Binding a PIN domain with a helical minibinder

How does a small protein grip a surface where oily and charged groups lie side by side? Covering nonpolar side chains is generally favorable, but taking water away from a neighboring charge is costly unless something replaces it. That is the problem posed by our target, a bacterial PIN domain-containing protein.

The target sequence is: MSRYLLGPRCLLWMANQEPATLEWFSTIRPLDCIVSDLSMAIAKAAVAEAFHDLRDRNEWFSLLDALYANLRAEGASMLTSVDNKVLERFIEWRNFAPLDSQGPRGTAPLAQDLRLLIATADLLKVCYTEPANLYLTQAAARGVAVHAL

Our starting binder, 92 residues long, is: SASKELFKQLDLLQKYAGKDEKKAFEAYNKMLKIVETGKLTLEDARELARRNQAFFEKNNDDGHFPAVLFQARVNRKLQEKLKEMKERGEIS

Co-folded model of the target and the binder:
């Protein structure tokens, strides 16, 4: 049975109860999910970039914190640090130059923190789960298991 | 009506997303005020969710993603208001 490393936009959609994402989530067990603190940090950074008002930010942070707590209570695995083996894999992949098809001005080099998540998924042999994007296709071509939402 | 004005502001939000963030944010704030003060329905909330998903599927990039979050928050506020009204017996 597949295990799923939940990407930051996947976490945002789950926190906001987006129907297509919840439909997918209903087909799996929470105990098969992996939640990285790095994914949560990237999701919170996206919220902070979008909302300058602390009230708006705090509401979203609370939604993400509640999601995190619920996933943990339902038995999901929590990754609270970046393992040295993940860093070694990331360094081995320094010439892997995936493209984010959803950059602010179109296609752009993928952000380094997302590359760390891909390296994590590869090391753990789990399915990196995120909305469809060119970099997911490129990661899959390199042998990383992906699930495109 | 409140519904017509809400979706007029949504059109503006989506038009300016990734292009003029001040205007997108102004539309977002107007939507929040319409949700706070207007008479909206569960059908309006469903349509907001549908429009946001369609927008996200077409415009899933960093420049447009703040607007996805704006729309999501508007819908959450509307659902909270509708829940309060249901608990008070003002709607079914």
């Amino acid at each position: 049975m597949s295990r799923y490393l939940l990407g930051p936009r996947c976490l945002l959609w789950m926190a906001n109860q987006e129907p297509a994402t919840l439909e997918w989530f209903s087909t799996i067990r929470p105990l098969d999910c992996i939640v990285s603190d790095l994914s949560m940090a990237i999701a919170k950074a996206a919220v902070a970039e979008a909302f300058h008002d602390l009230r708006d930010r705090n509401e979203w942070f609370s939604l993400l914190d509640a999601l995190y707590a619920n996933l943990r209570a339902e038995g999901a695995s929590m990754l609270t640090s970046v393992d040295n083996k993940v860093l070694e894999r990331f360094i081995e992949w320094r010439n892997f130059a995936p493209l984010d098809s959803q950059g602010p001005r179109g296609t752009a080099p993928l952000a380094q923190d997302l590359r760390l998540l891909i390296a994590t998924a590869d090391l753990l042999k789990v399915c990196y789960t995120e909305p469809a994007n060119l970099y997911l296709t490129q990661a899959a071509a390199r042998g990383v298991a992906v699930h495109a939402l | 009506s409140a519904s017509k004005e809400l979706f007029k502001q949504l059109d503006l939000l989506q038009k300016y997303a990734g292009k003029d963030e001040k205007k997108a944010f102004e539309a977002y704030n107007k939507m929040l005020k319409i949700v706070e003060t207007g008479k909206l329905t569960l059908e309006d909330a469903r349509e907001l969710a549908r429009r946001n998903q369609a927008f996200f599927e077409k415009n899933n990039d960093d420049g447009h993603f703040p607007a996805v979050l704006f729309q999501a928050r508007v819908n959450r506020k509307l659902q909270e208001k509708l829940k309060e009204m249901k608990e008070r017996g003002e709607i079914s």

The site includes the target's nonpolar Leu12, Trp13, Phe51 and Trp60, along with its charged Arg9, Asp56 and Glu59. The binder meets it mainly through helix 4 and the preceding loop. Every structure and effect on binding described here comes from computation rather than measurement. Each design is built on, and compared with, the best one so far, which we call the incumbent.

Design 1. Q79R is predicted to be very helpful. Gln79, on binder helix 4, has no lasting partner, whereas arginine hydrogen-bonds to the backbone of the target's Asn16 and Gln17. Its length and multiple hydrogen-bond donors probably suit it to reaching backbone oxygens. The binder also shifts, gaining hydrogen bonds to target Ser101 and Gln102 while its Asp62 loses a salt bridge to target Arg9, so the benefit may not be wholly local. This design becomes the incumbent.

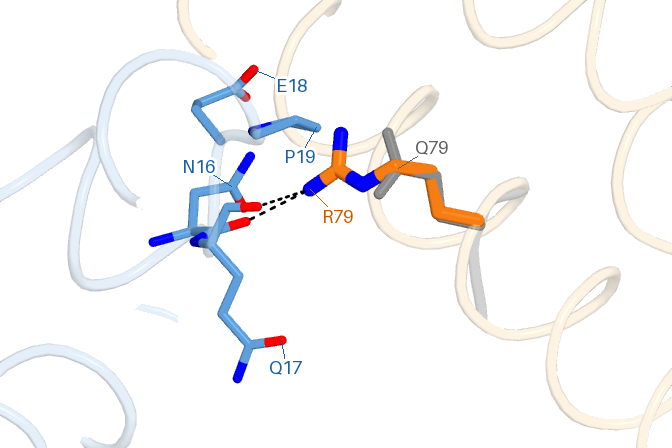
Q79R beside target Asn16, Gln17, Glu18 and Pro19, with the old binder laid onto the new pose, the old side chain gray, the new one orange and target residues blue. Each close-up shows one of several predicted models, with close polar atoms joined by dashes; a bond that most other predictions lack is treated as absent in the text.

Design 2. F65Y is predicted to be harmless, though no improvement. Phe65, on binder helix 4, nestles against the target's Arg9, Leu12, Trp13 and Ala46. Tyrosine instead lies against target Gln102, Pro104 and Arg105 as the binder repositions. Perhaps the largely nonpolar patch disfavors the hydroxyl, and the new contacts compensate for leaving it. We keep phenylalanine.

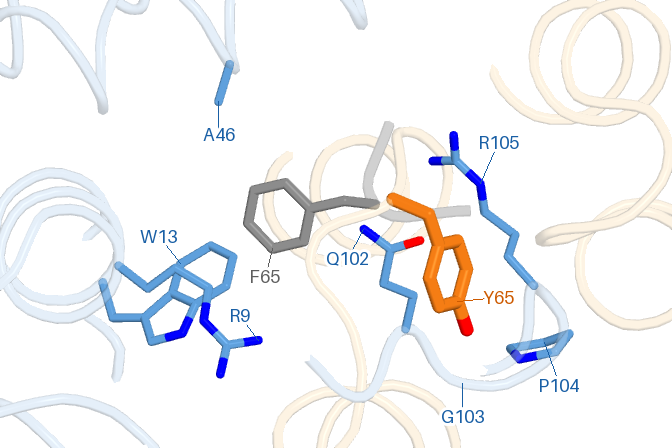
F65Y with target Arg9, Trp13, Ala46 and Gln102 through Arg105.

Design 3. For R73F, the prediction is a strongly helpful change. Arg73, on binder helix 4, forms salt bridges with the target's Asp56 and Glu59 and touches its Phe51. Phenylalanine gives up the bridges but rests against all three residues and adds target Trp60. The pose adjusts, and binder Asp62 regains target Arg9. A ring among aromatic neighbors is plausibly worth more here than ion pairs that compete with water. The incumbent now carries Q79R/R73F.

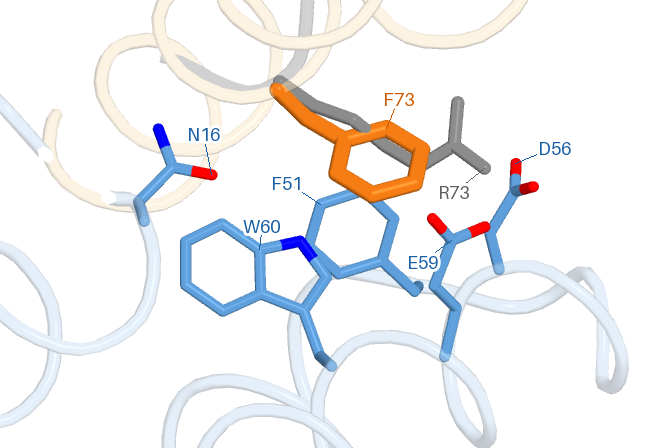
R73F with target Asn16, Phe51, Asp56, Glu59 and Trp60.

Design 4. Together, F56S/F65I are predicted to be very harmful. Phe56, on binder helix 3, covers the target's Arg9, Trp13 and Pro131, while the small serine holds on to nothing. Binder Ile65 keeps three of phenylalanine's partners but loses target Trp13. Uncovering that tryptophan is a likely cost, although the binder also moves and we cannot divide the blame between the changes.

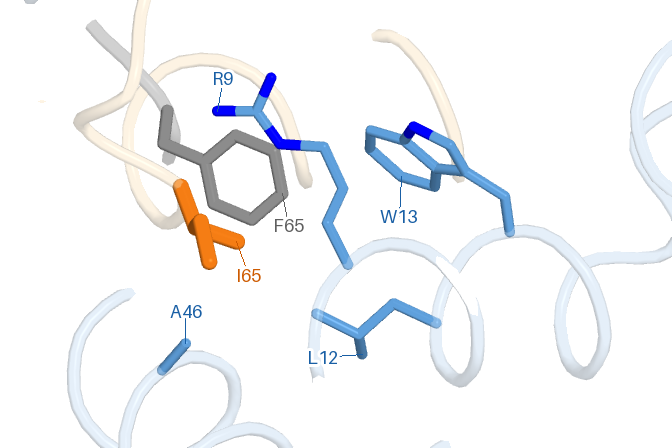
F65I with target Arg9, Leu12, Trp13 and Ala46.

Design 5. L69Y is predicted to be severely harmful. Leu69, on binder helix 4, sits among the target's Trp13, Ala46, Phe51 and Trp60. Tyrosine picks up target Leu12 and Ala50 but loses Trp60. As the binder shifts, its Phe56 leaves target Pro131, and its Asn60 and Phe65 lose contacts with target Arg9. The larger, polar-tipped ring seems to fit only at its neighbors' expense.

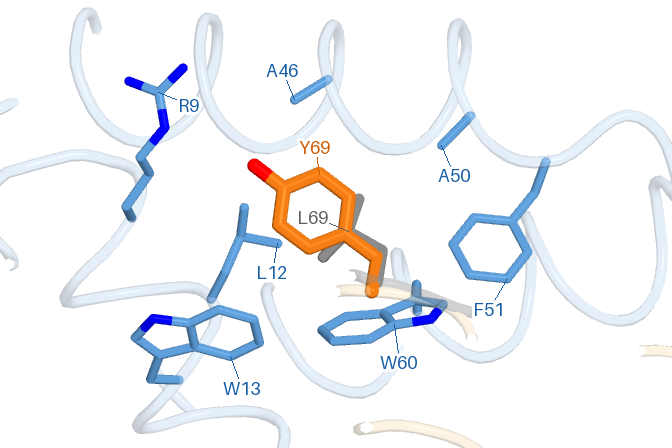
L69Y with target Leu12, Trp13, Ala46, Ala50, Phe51 and Trp60.

Design 6. E21Q comes out as harmless in the prediction, about level with the incumbent. Glu21, on binder helix 2, only grazes the target's Glu49 and His52, and glutamine makes no persistent contact. Charge probably matters little this far out on the rim. The incumbent stands.

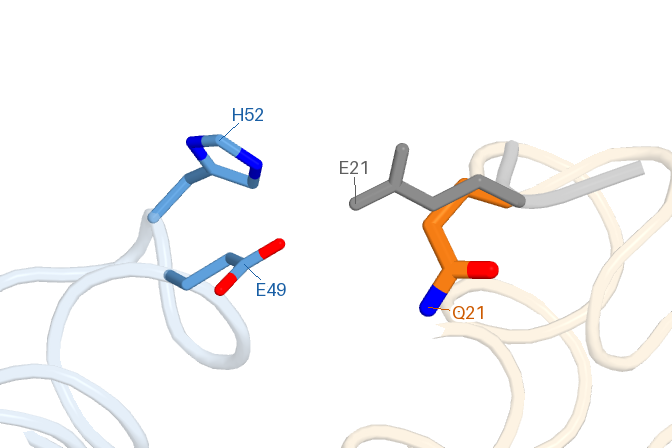
E21Q with target Glu49 and His52.

Design 7. With A72N, we get a change predicted to be very harmful. Ala72, on binder helix 4, lies against target Trp13 and hydrogen-bonds through its backbone to target Asn16. Asparagine keeps that bond but trades Trp13 for target Glu18, while binder Asn60 and Asp62 lose their bonds to target Arg9. This suggests that the space beside the tryptophan suits a methyl group better than a larger, polar amide.

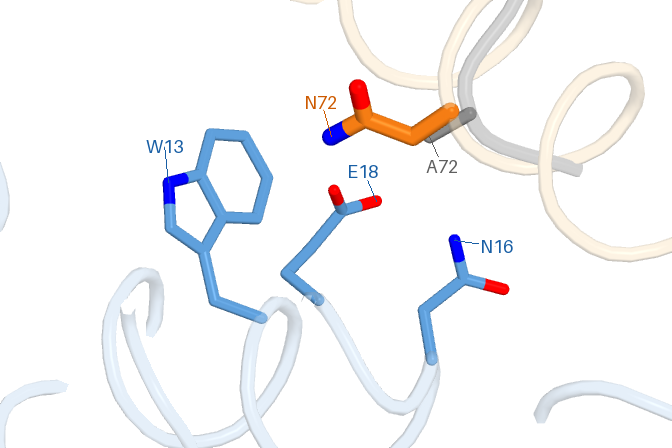
A72N with target Trp13, Asn16 and Glu18.

Design 8. The pair D62L/F65Y is predicted to be strongly harmful. In the binder's loop, Leu62 still touches target Arg9 but cannot form aspartate's salt bridge. Binder Tyr65 again leaves phenylalanine's patch for target Pro104 and Arg105. Since F65Y alone is about neutral, suspicion falls on D62L, but that comparison uses an earlier incumbent, and the two changes may interact.

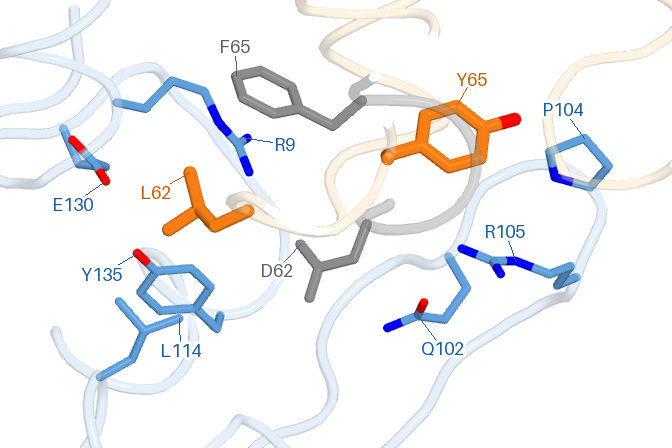
D62L/F65Y with target residues including Arg9, Gln102, Pro104 and Arg105.

Design 9. D62E/F65M is predicted to be harmful. Binder Glu62 keeps the negative charge yet loses the salt bridge to target Arg9, so length and geometry may matter too. Binder Met65 touches only Arg9, giving up the target's Leu12, Trp13 and Ala46. Either loss, or both, could explain the result.

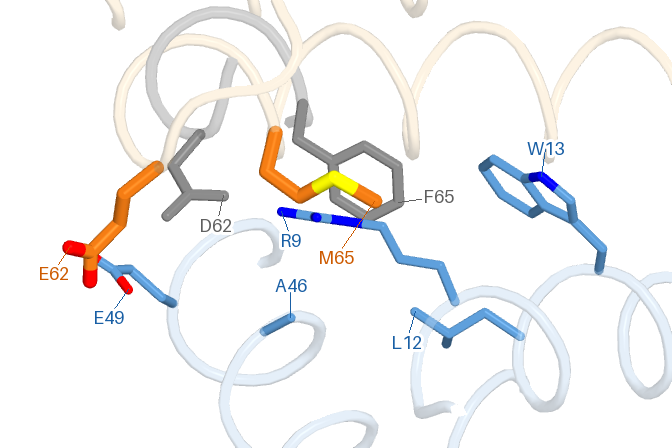
D62E/F65M with target Arg9, Leu12, Trp13, Ala46 and Glu49.

Design 10. For F65R, the predicted effect is harmful. The ring's packing disappears, and binder Arg65 brings a positive charge close to target Arg9, which also loses its bonds to binder Asn60 and Asp62. Repulsion probably adds to the cost of vacating a nonpolar patch.

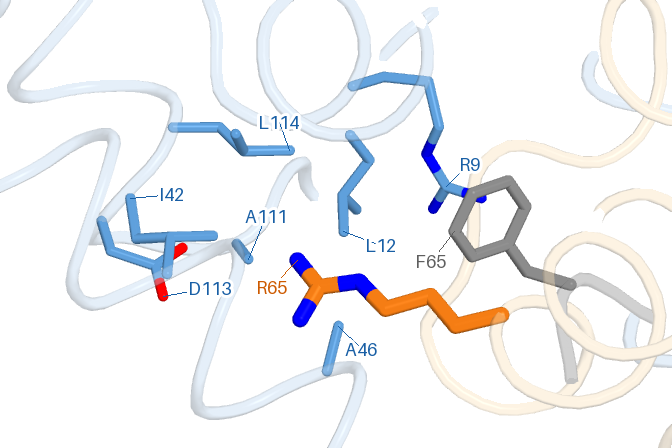
F65R with target residues including Arg9, Leu12, Ala46 and Asp113.

Design 11. F70W is predicted to be harmless, with no clear gain. Phe70, on binder helix 4, leans on the target's Ala50 and Phe51. Tryptophan keeps the Phe51 contact and hydrogen-bonds to the backbone of Ala50. That bond may merely replace one to water. The incumbent remains Q79R/R73F.

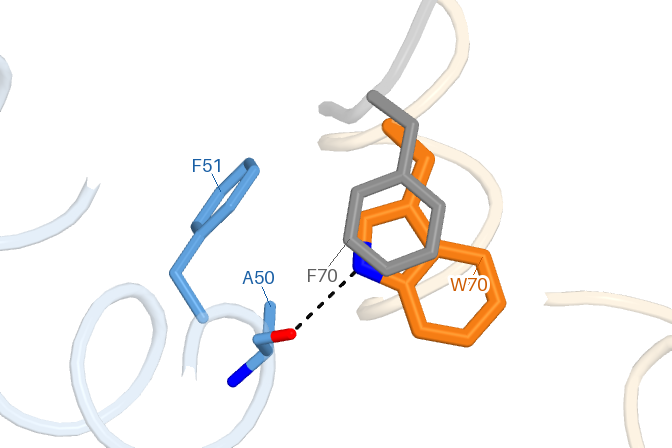
F70W with target Ala50 and Phe51.

Design 12. Y28H/L69Q is predicted to be very harmful. In the incumbent, Tyr28 on helix 2 touches target Phe51 and hydrogen-bonds to target Asp56, while binder Leu69 sits amid the target's aromatic rings. The variant cannot be placed reliably, so its contacts are unknown. Burying a polar glutamine among those rings is a plausible cost, but the histidine may contribute as well.

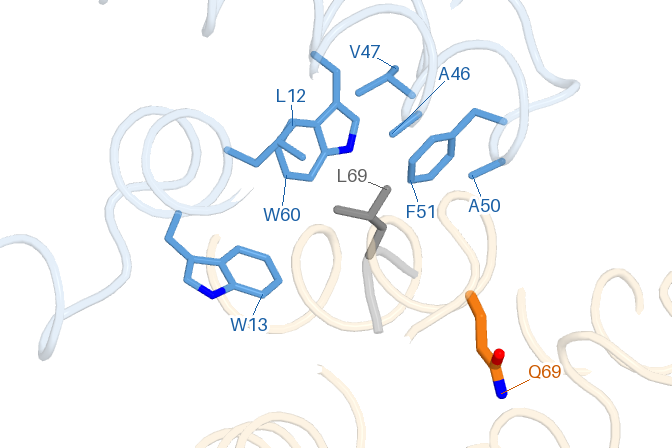
L69Q, with the variant laid onto the earlier design's pose, beside target Leu12, Trp13, Ala46, Phe51 and Trp60.

Design 13. G63E/F70K is predicted to be helpful. Gly63, in the binder's loop, has no stable contact, whereas glutamate rests against target Pro104. Binder Lys70 maintains the contact with target Phe51, presumably through its hydrocarbon stem, and replaces packing against target Ala50 with a hydrogen bond to its backbone. Binder Asn60 now uses its side chain instead of its backbone to bond to target Arg9, and also reaches target Asn133 and the backbone of Ala132. This polar network may explain the gain, though neither change is tested alone. Both enter the incumbent.

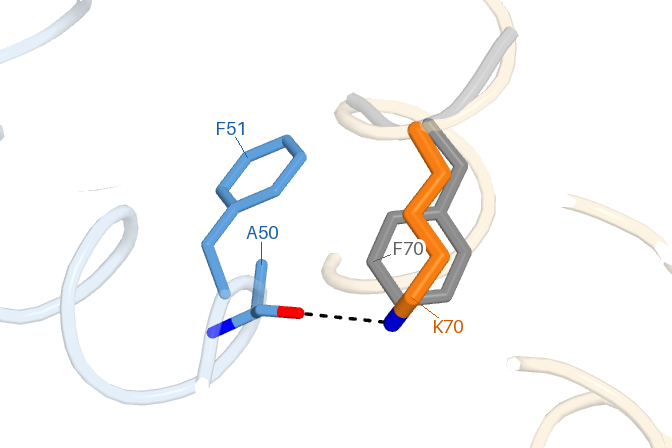
F70K with target Ala50 and Phe51.

Design 14. V68W is predicted to be severely harmful. Val68, on binder helix 4, sits against target Trp13, whereas tryptophan contacts target Arg9 instead. The binder is displaced: its Phe56 loses target Trp13 and Pro131, and its Asn60 loses target Asn133. The indole is probably too bulky for valine's place.

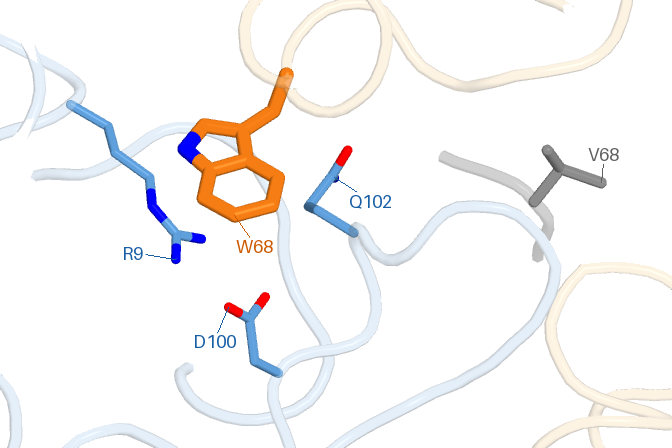
V68W, with the old binder laid onto the new pose, beside target Arg9, Asp100 and Gln102.

Design 15. F65Q is a change predicted to be harmful. Binder Gln65 touches and hydrogen-bonds to target Arg9 but abandons the target's Leu12, Trp13 and Ala46. Binder Asp62 loses its salt bridge, and binder Phe56 and Leu69 each lose a tryptophan contact. One hydrogen bond apparently cannot repay all that.

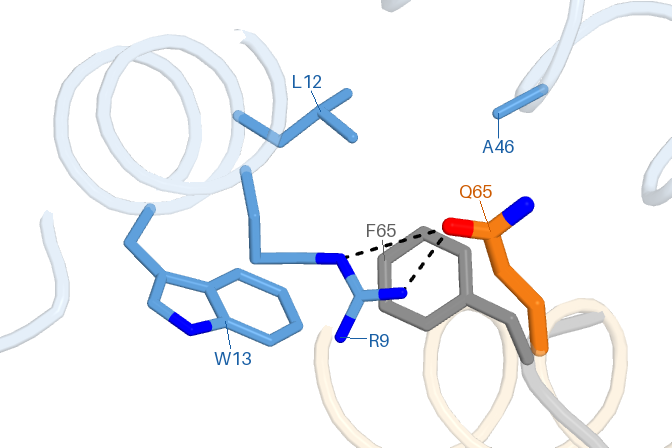
F65Q with target Arg9, Leu12, Trp13 and Ala46.

The best design overall is therefore design 13, carrying G63E/F70K/R73F/Q79R. It is predicted to be far better than the start, and its interface is modelled with confidence.

Its sequence is: SASKELFKQLDLLQKYAGKDEKKAFEAYNKMLKIVETGKLTLEDARELARRNQAFFEKNNDDEHFPAVLKQAFVNRKLREKLKEMKERGEIS

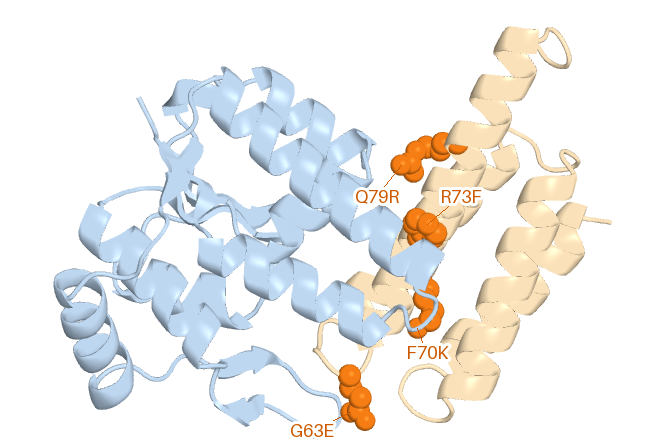
The whole final complex, with the target pale blue, the binder pale orange and side chains that differ from the start as orange spheres.

So what does this target want? The predictions favor a closely fitted nonpolar core: binder Phe56, Phe65, Val68, Leu69 and Ala72 around target Trp13, with binder Leu69 and Phe73 against target Phe51 and Trp60. An aromatic ring does much better than arginine at binder position 73, despite the acids nearby. Nothing tried beats phenylalanine at 65, while 68, 69 and 72 appear to need small or medium aliphatic side chains.

Around that core, the predictions favor polar groups that reach specific partners, most clearly binder Arg79 bonding to the target's backbone. The binder's Glu63 and Lys70 help as a pair, and its Asn60 and Asp62 beside target Arg9 and Tyr28 beside target Asp56 look worth keeping, though none is tested alone. Binder positions 21 and 70 allow some variation. The things to avoid, by these predictions, are bulky rings at 68 or 69, a polar amide at 65 or 72, and a positive charge at 65 facing the target's Arg9.